Engineer: What surface does the nanobody cover on this bacterial arsenate reductase (glutaredoxin)?

Target sequence: MTRIVLYHNPRCSKSRRALELLREGGYDIQVREYLKEPLSQGELEILIQKLGIVPNKLIRTTEVIFKKLEIGNVQDLSKERCVELLVEHPELLERPILETEEKACVGRPPELILDILG

Starting nanobody, numbered sequentially along its chain: EVQLQASGGGLVQAGGSLRLSCAASGSKFRKLIMAWYRQSPGKERELVAKSFKRYTHLADSVKGRFTISNDAAKNTVDLQMNSLKPEDTAVYYCNALDVTNGYYYEDNKEVWGQGTQVTVSS

Structure prediction before any mutation:
């Protein structure tokens, strides 16, 4: 049985669409509402490793809190600084994210999550 | 590079049916998110339907009237359009998003086919 987690924001249409895709496909999923249950540093580090992307791509620069922090160029942030920001400000996390035992992907467009489910 | 060839458009009376077909080449079909869009004069291009592996999606405006299907052996995606209305008159575009290398949107390549005119007369 493949264990899969959807990092979900119910107010995000792409996140709702991803959840719908998984339920229509009959997958047994764990839904993690990361705004209510934020990811720890350790969880983020594992997730970033599975995603295989530059960590700054997980930071939503359009959020009000990002603008208030006056970070400037997100591309200049170290991995450690990106993780710190995501721990302190969970609303900055790009979503949805699907995580399996071996892989993860950002569901933008939502259909991408189907690619890692084999 | 992915290449798309769309066919099947034309003129039809209201209530009639048409079937659009889009053939894809240049990449693995199972790694393509295929879609149909349409554009009426003076309006923005809008999504009609998507297909990826077993998954399909239809826009609310066409649910119950249109069906999308794919054939991985032929590398085609078809849009069956039934109960056509004058409001469905538009240029229909086939679209592919190649997700072979993409865990994030920026890594994916989007390709558009040539439009095909669908005209529904009263």
């Amino acid at each position: 049985m493949t264990r899969i987690v959807l990092y979900h924001n119910p107010r995000c249409s792409k996140s709702r669409r991803a959840l719908e895709l998984l339920r229509e496909g009959g997958y047994d999923i764990q839904v993690r509402e990361y705004l209510k249950e934020p990811l720890s540093q350790g969880e983020l580090e594992i997730l970033i490793q599975k995603l295989g992307i530059v960590p700054n791509k997980l930071i939503r620069t359009t959020e009000v809190i990002f603008k208030k922090l006056e970070i400037g160029n997100v591309q200049d942030l170290s991995k450690e600084r990106c993780v710190e920001l995501l721990v302190e400000h969970p609303e900055l996390l790009e979503r949805p994210i699907l995580e399996t035992e071996e892989k993860a992907c950002v569901g933008r467009p939502p259909e991408l999550i189907l690619d890692i489910l084999g | 590079e992915v290449q798309l060839q769309a066919s099947g458009g034309g003129l039809v009376q209201a209530g009639g049916s048409l079937r659009l077909s889009c053939a894809a080449s240049g990449s693995k079909f199972r790694k393509l998110i295929m879609a149909w869009y349409r554009q009426s004069p003076g309006k923005e291009r809008e999504l009609v339907a998507k297909s990826f592996k077993r998954y399909t999606h239809l826009a609310d405006s066409v649910k119950g009237r249109f069906t999308i299907s794919n054939d991985a052996a032929k590398n085609t995606v078809d849009l069956q359009m039934n109960s056509l209305k004058p409001e469905d008159t538009a240029v229909y575009y086939c679209n592919a998003l190649d997700v072979t290398n993409g865990y994030y949107y920026e890594d994916n390549k989007e390709v558009w086919g040539q439009g095909t005119q669908v005209t529904v007369s009263s």

Analyst: It covers a patch of helices and loops where the target's acidic Glu111 and Asp115 sit among nonpolar Pro109, Leu112 and Leu114, with basic Arg17, Lys57 and Arg108 also within reach. All structures and binding effects here are computed, and only experiments could confirm them.

Engineer: What happens with F52Y in CDR2 and Y104Q in CDR3?

Analyst: The predicted effect is positive, and this mutant becomes the best design so far. Tyr52 keeps the ring's contacts with target Glu111, Leu114 and Asp115 and adds a hydrogen bond to Asp115. Gln104 gives up the contact with target Lys57. Among other shifts, binder Ile33 meets target Pro109, and binder Tyr103 hydrogen-bonds to target Glu94 and the Lys57 backbone. Either substitution could account for the gain.

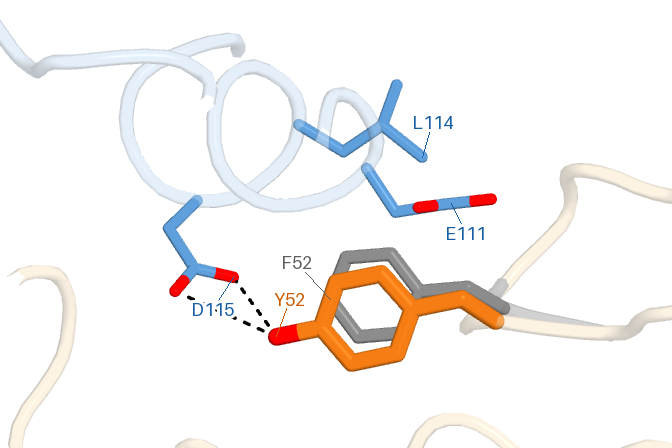
F52Y beside target Glu111, Leu114 and Asp115, with the old side chain gray, the new one orange and target residues blue. Only one of the repeated predictions is pictured each time, with dashes for its possible hydrogen bonds; the text goes by what most predictions agree on, which may be fewer bonds.

Engineer: How about K31Y in CDR1 with Y55G in CDR2?

Analyst: This mutant has a strongly negative predicted effect. Lys31 forms a salt bridge with target Asp115, while Tyr55 lies against target Leu21, Glu111 and Leu114. The mutant cannot be placed reliably, so its contacts are unknown, but losing both a positive charge and a large ring plausibly removes too much support.

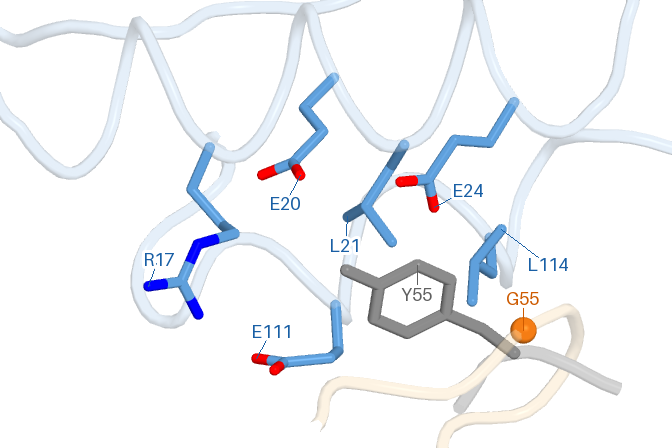
Y55G laid onto the earlier pose, near target Arg17, Leu21, Glu111 and Leu114.

Engineer: And L97Y, G102V and Y103D, all in CDR3?

Analyst: The prediction is sharply negative, with no dependable binding geometry. Before the change, Leu97 touches target Pro109, Gly102 grazes target Leu112, and Tyr103 rests on target Ile53, Val106 and Arg108. Aspartate would replace that ring with a short, charged group, while the other substitutions add bulk. Any of these could be responsible.

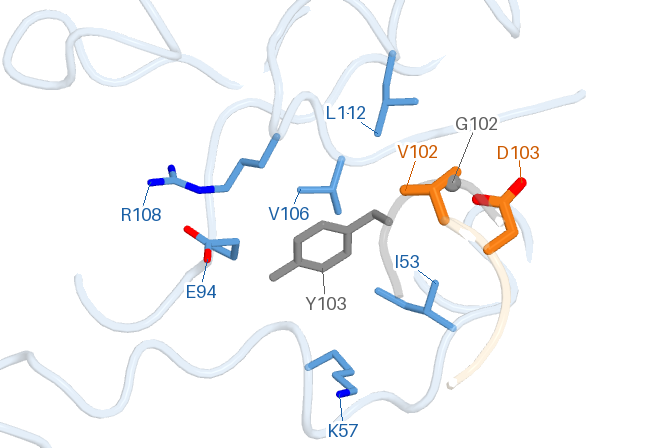
Y103D and G102V laid onto the earlier pose, with target Ile53, Lys57, Glu94, Val106, Arg108 and Leu112.

Engineer: What does L97I do alone?

Analyst: Its predicted effect is about neutral, so Leu97 stays. Isoleucine, which branches closer to the backbone, does not hold leucine's contact with target Pro109. That contact appears dispensable, at least when the side chain remains nonpolar and similar in size.

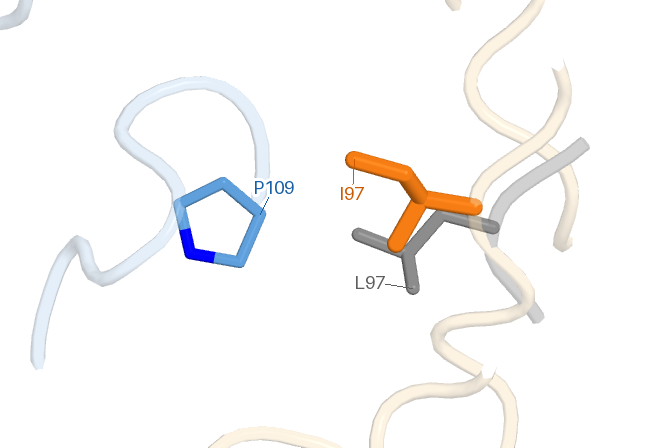
L97I next to target Pro109.

Engineer: What about Y55E together with G102L?

Analyst: The pair is strongly negative in the prediction and yields no trustworthy pose. Glutamate would remove the ring from target Leu21 and Leu114 and bring a negative charge near target Glu111. Leucine at 102 could also crowd target Leu112 or restrict the loop, and the two effects cannot be separated.

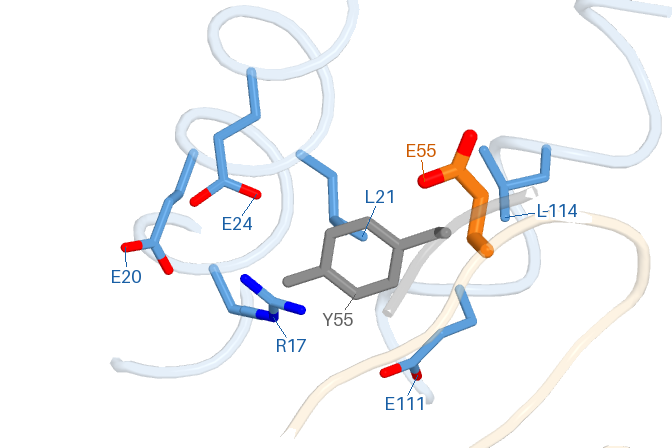
Y55E among target Arg17, Glu20, Leu21, Glu24, Glu111 and Leu114.

Engineer: How does CDR3 respond to N101G, Y103F and N108Q?

Analyst: The predicted effect is positive, and all three enter the best design so far. Phe103 loses tyrosine's hydrogen bonds to target Glu94 and the Lys57 backbone, yet sits against target Ile53, Lys57, Val106 and Arg108. Binder Asn108 only brushes the target, whereas the longer Gln108 hydrogen-bonds to the backbone of target Arg108. Position 101 has no lasting contact either way, and binder Gln104 replaces Tyr105 against target Lys57. No substitution earns individual credit, though the hydroxyl at 103 seems unnecessary here.

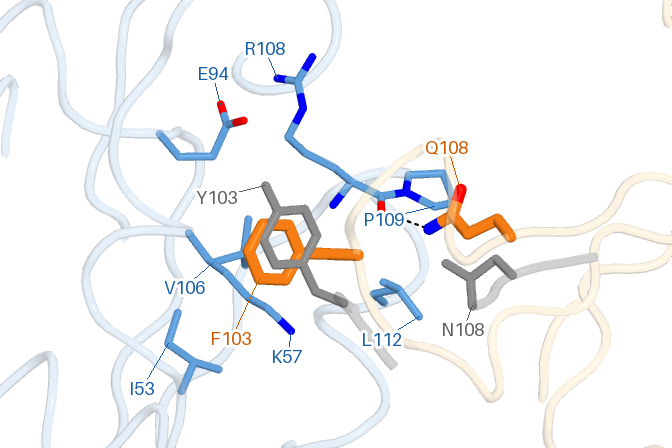
Y103F and N108Q with target Ile53, Lys57, Glu94, Val106, Arg108 and Pro109.

Engineer: What comes of V99L, also in CDR3?

Analyst: A negative predicted effect. Leucine touches target Pro109 and Leu112 just as valine does, but binder Leu97 loses target Pro109, and binder His57 loses its hydrogen bond and packing with target Arg17. The extra bulk may shift how the nanobody sits.

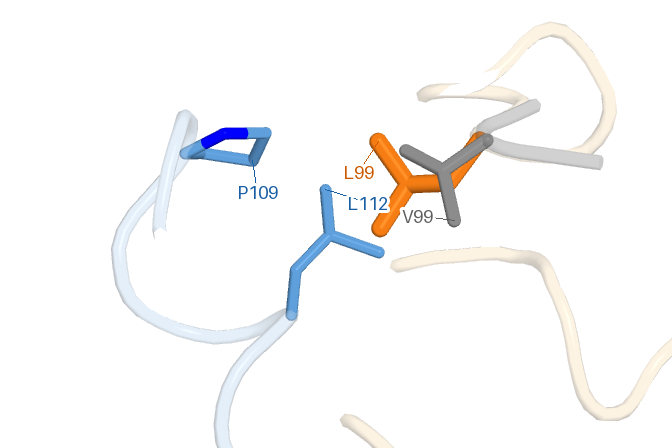
V99L against target Pro109 and Leu112.

Engineer: And K31Q?

Analyst: The computed effect is negative. Lysine's salt bridge to target Asp115 disappears, and glutamine finds no stable contact in its place. Since glutamine is still polar and fairly long, lysine's charge is probably what matters.

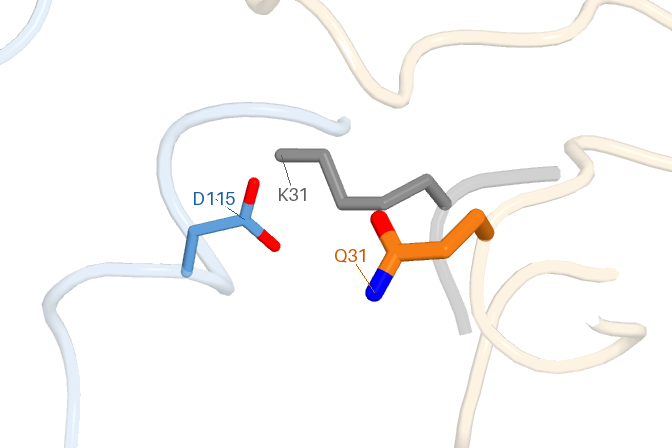
K31Q near target Asp115.

Engineer: Suppose I33L in CDR1 is combined with Y55E and L97D.

Analyst: Then the predicted effect is heavily negative, and the mutant's placement is uncertain. In the best design so far, Ile33 contacts target Pro109 and Glu111, Leu97 also meets Pro109, and Tyr55 hydrogen-bonds to target Arg17 while covering Leu21 and Leu114. Two new carboxylates probably suit this nonpolar and acidic surface poorly, although I33L may contribute.

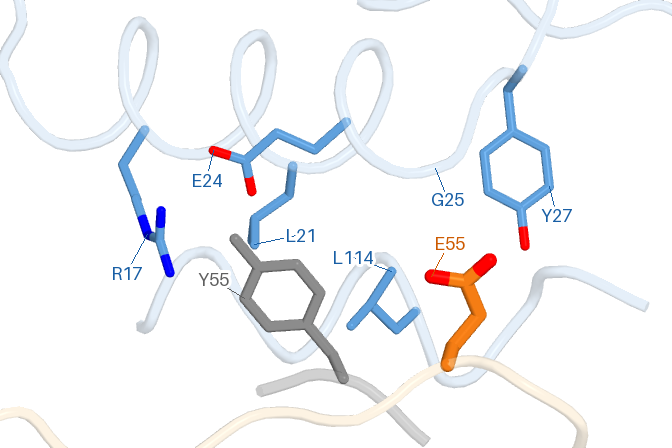
Y55E with target Arg17, Leu21, Glu24, Tyr27 and Leu114.

Engineer: What do Y52V and H57K do in CDR2?

Analyst: Together they have a negative predicted effect. Val52 still reaches target Glu111 and Leu114 but loses Asp115, hydrogen bond included. Where His57 hydrogen-bonds to target Arg17, the new lysine puts one positive charge beside another. Binder Ile33 also loses target Glu111. Both the missing bonds and the repulsion are plausible causes.

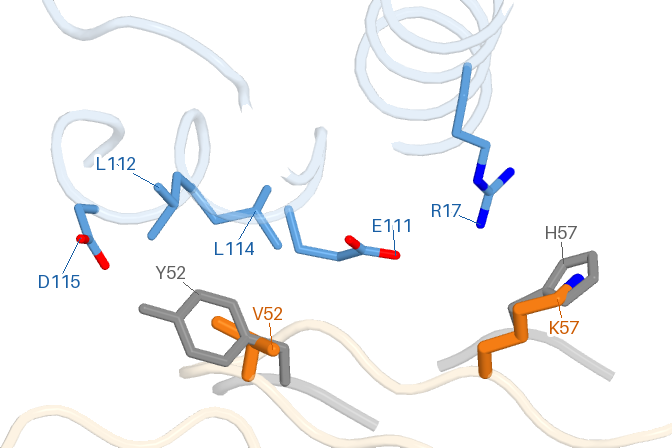
Y52V and H57K with target Arg17, Glu111, Leu114 and Asp115.

Engineer: What follows from V99R and F103V in CDR3?

Analyst: A large negative predicted effect, with no reliable placement on the target. Binder Val99 ordinarily lies on target Pro109 and Leu112, a nonpolar spot that probably suits a long, charged arginine poorly. Valine at 103 is also unlikely to span target Ile53, Lys57, Val106 and Arg108 as the phenylalanine ring does. The penalty could come from either substitution or both.

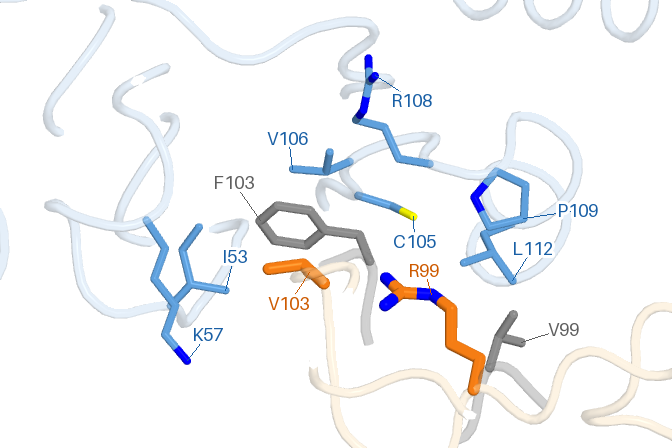
F103V and V99R with target Ile53, Lys57, Val106, Arg108, Pro109 and Leu112.

Engineer: And H57A by itself?

Analyst: The prediction is essentially unchanged, and His57 is retained. Alanine gives up the hydrogen bond and packing with target Arg17, while binder Tyr52 gains target Leu112 and binder Ile33 loses target Glu111. The histidine's contacts therefore seem either minor or readily compensated.

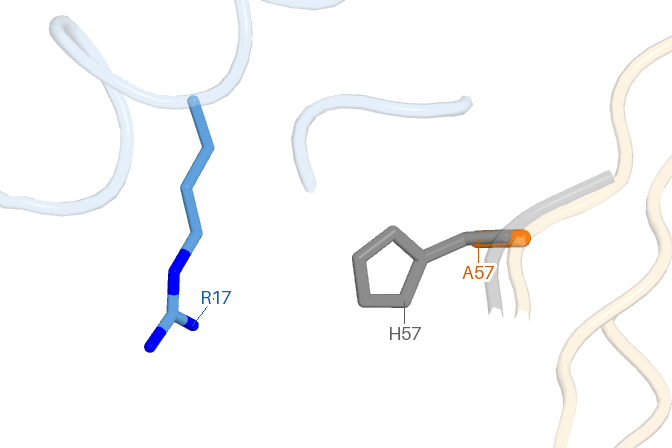
H57A beside target Arg17.

Engineer: How does Q108D fare?

Analyst: It comes out negative in the prediction. The shorter aspartate loses the hydrogen bond to the backbone of target Arg108 and only skims that residue and Pro109. New contacts from binder Phe103 to target Glu94 and binder Gln104 to target Lys57 do not make up the difference. Reaching the backbone appears more useful than offering the arginine an opposite charge.

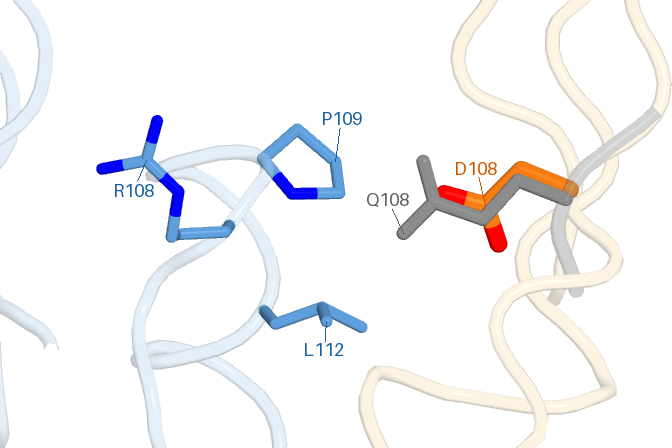
Q108D near target Arg108, Pro109 and Leu112.

Engineer: What about I33N, Y55W and L97E, one in each CDR?

Analyst: The predicted effect is strongly negative. Asn33 hydrogen-bonds to target Glu111 but leaves Pro109, which binder Glu97 still touches. Trp55 covers target Arg17, Leu21, Glu111 and Leu114, and hydrogen-bonds to Glu24 instead of Arg17. Binder Gln108 loses its bond to the target backbone. With so much contact remaining, the size of the penalty is hard to explain, though replacing nonpolar groups around Pro109 with polar ones may be costly.

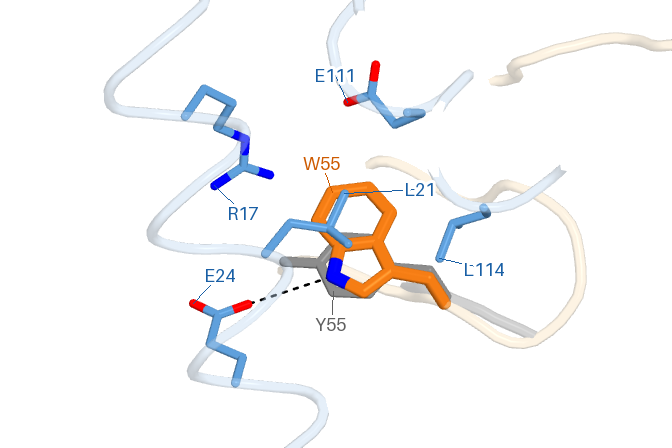
Y55W among target Arg17, Leu21, Glu24, Glu111 and Leu114.

Engineer: What happens with Y52F, which restores the starting residue?

Analyst: It has a large negative predicted effect. Phenylalanine stays against target Glu111 and Leu114 but loses both the packing and the hydrogen bond with Asp115. Only a hydroxyl is removed, so this mutant isolates its value in the current design, most likely as a donor to that carboxylate.

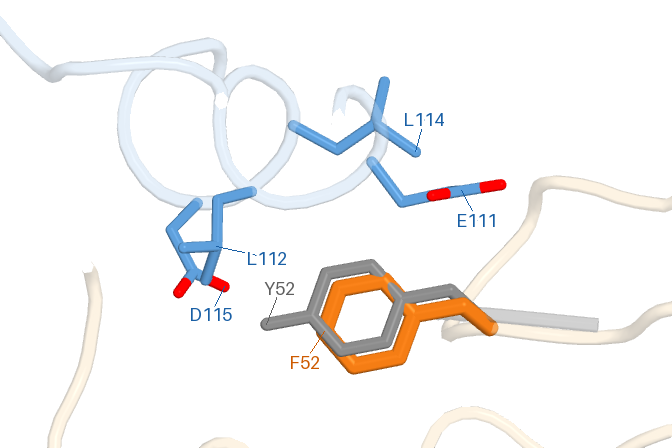
Y52F beside target Glu111, Leu112, Leu114 and Asp115.

Engineer: And F29N in CDR1?

Analyst: Here the predicted effect is positive, making this mutant the best design so far. Neither phenylalanine nor asparagine keeps in touch with the target, so contacts do not explain the gain. An influence on the loop's shape is possible but speculative.

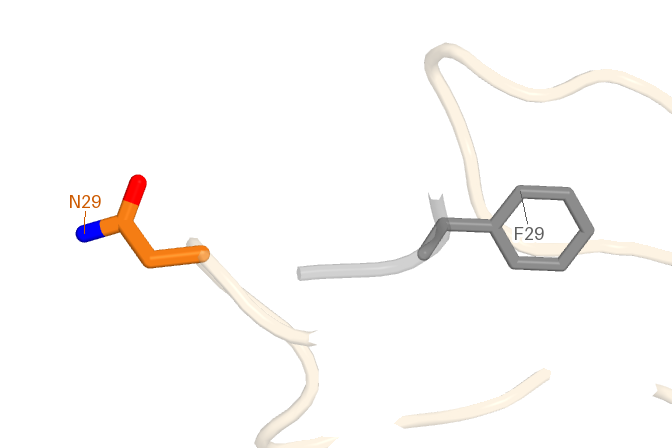
F29N with the old binder laid onto the new pose and no target residue close enough to draw.

Engineer: What does V99L do with Asn29 in place?

Analyst: The prediction is strongly negative, so Val99 stays. Leucine again preserves the contacts with target Pro109 and Leu112, and binder Leu97 again loses Pro109, although binder Lys53 gains packing against target Asp115. A penalty in both backgrounds suggests that this spot fits the smaller valine better.

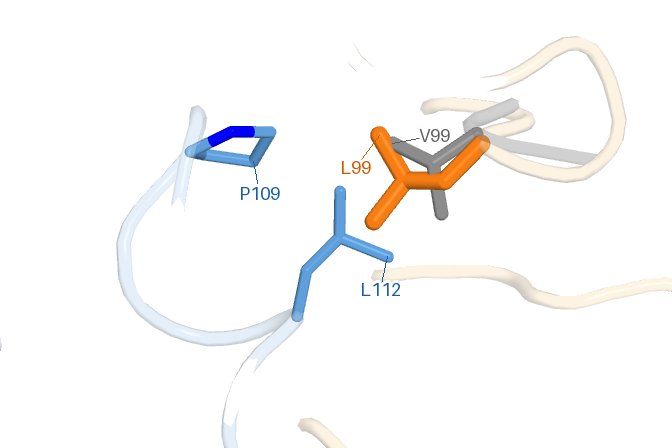
V99L beside target Pro109 and Leu112.

Engineer: Which design is best overall?

Analyst: It carries F29N, F52Y, N101G, Y103F, Y104Q and N108Q. Their combined predicted effect is strongly positive relative to the start, with moderate confidence in the modelled interface.

Final sequence: EVQLQASGGGLVQAGGSLRLSCAASGSKNRKLIMAWYRQSPGKERELVAKSYKRYTHLADSVKGRFTISNDAAKNTVDLQMNSLKPEDTAVYYCNALDVTGGFQYEDQKEVWGQGTQVTVSS

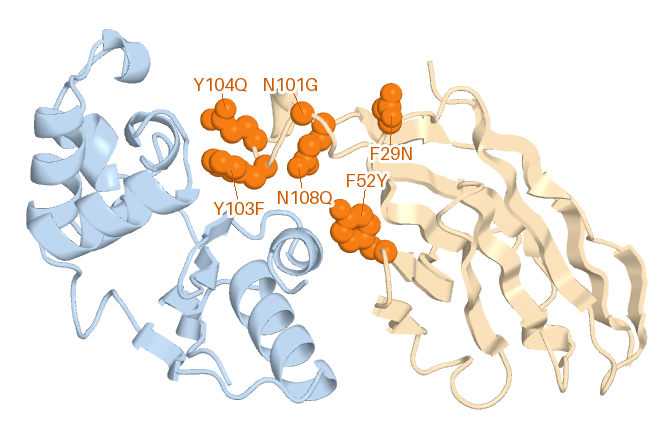
The whole final complex, with the target pale blue, the binder pale orange and side chains that differ from the start as orange spheres.

Engineer: What does this target want from a binder?

Analyst: The predictions favor positive charges and hydrogen-bond donors facing the target's acidic helix. The clearest cases are binder Tyr52 and Lys31, both engaging target Asp115. Binder Lys50 and Lys53 add salt bridges to target Glu111 and Asp115, respectively, though neither is varied here. In CDR3, the predictions favor compact, nonpolar Val99 over target Pro109 and Leu112, and a glutamine at 108 that reaches the target backbone.

Binder Tyr55, an aromatic ring at 103 and nonpolar side chains at 33 and 97 also appear preferred, although that evidence comes mostly from combined substitutions. Binder position 57 tolerates alanine, and Asn29 is favored without a direct contact. The predictions argue against removing the Tyr52 hydroxyl or the Lys31 charge, enlarging Val99, or putting aspartate at 108, and, less certainly, against acidic side chains at binder positions 55, 97 and 103.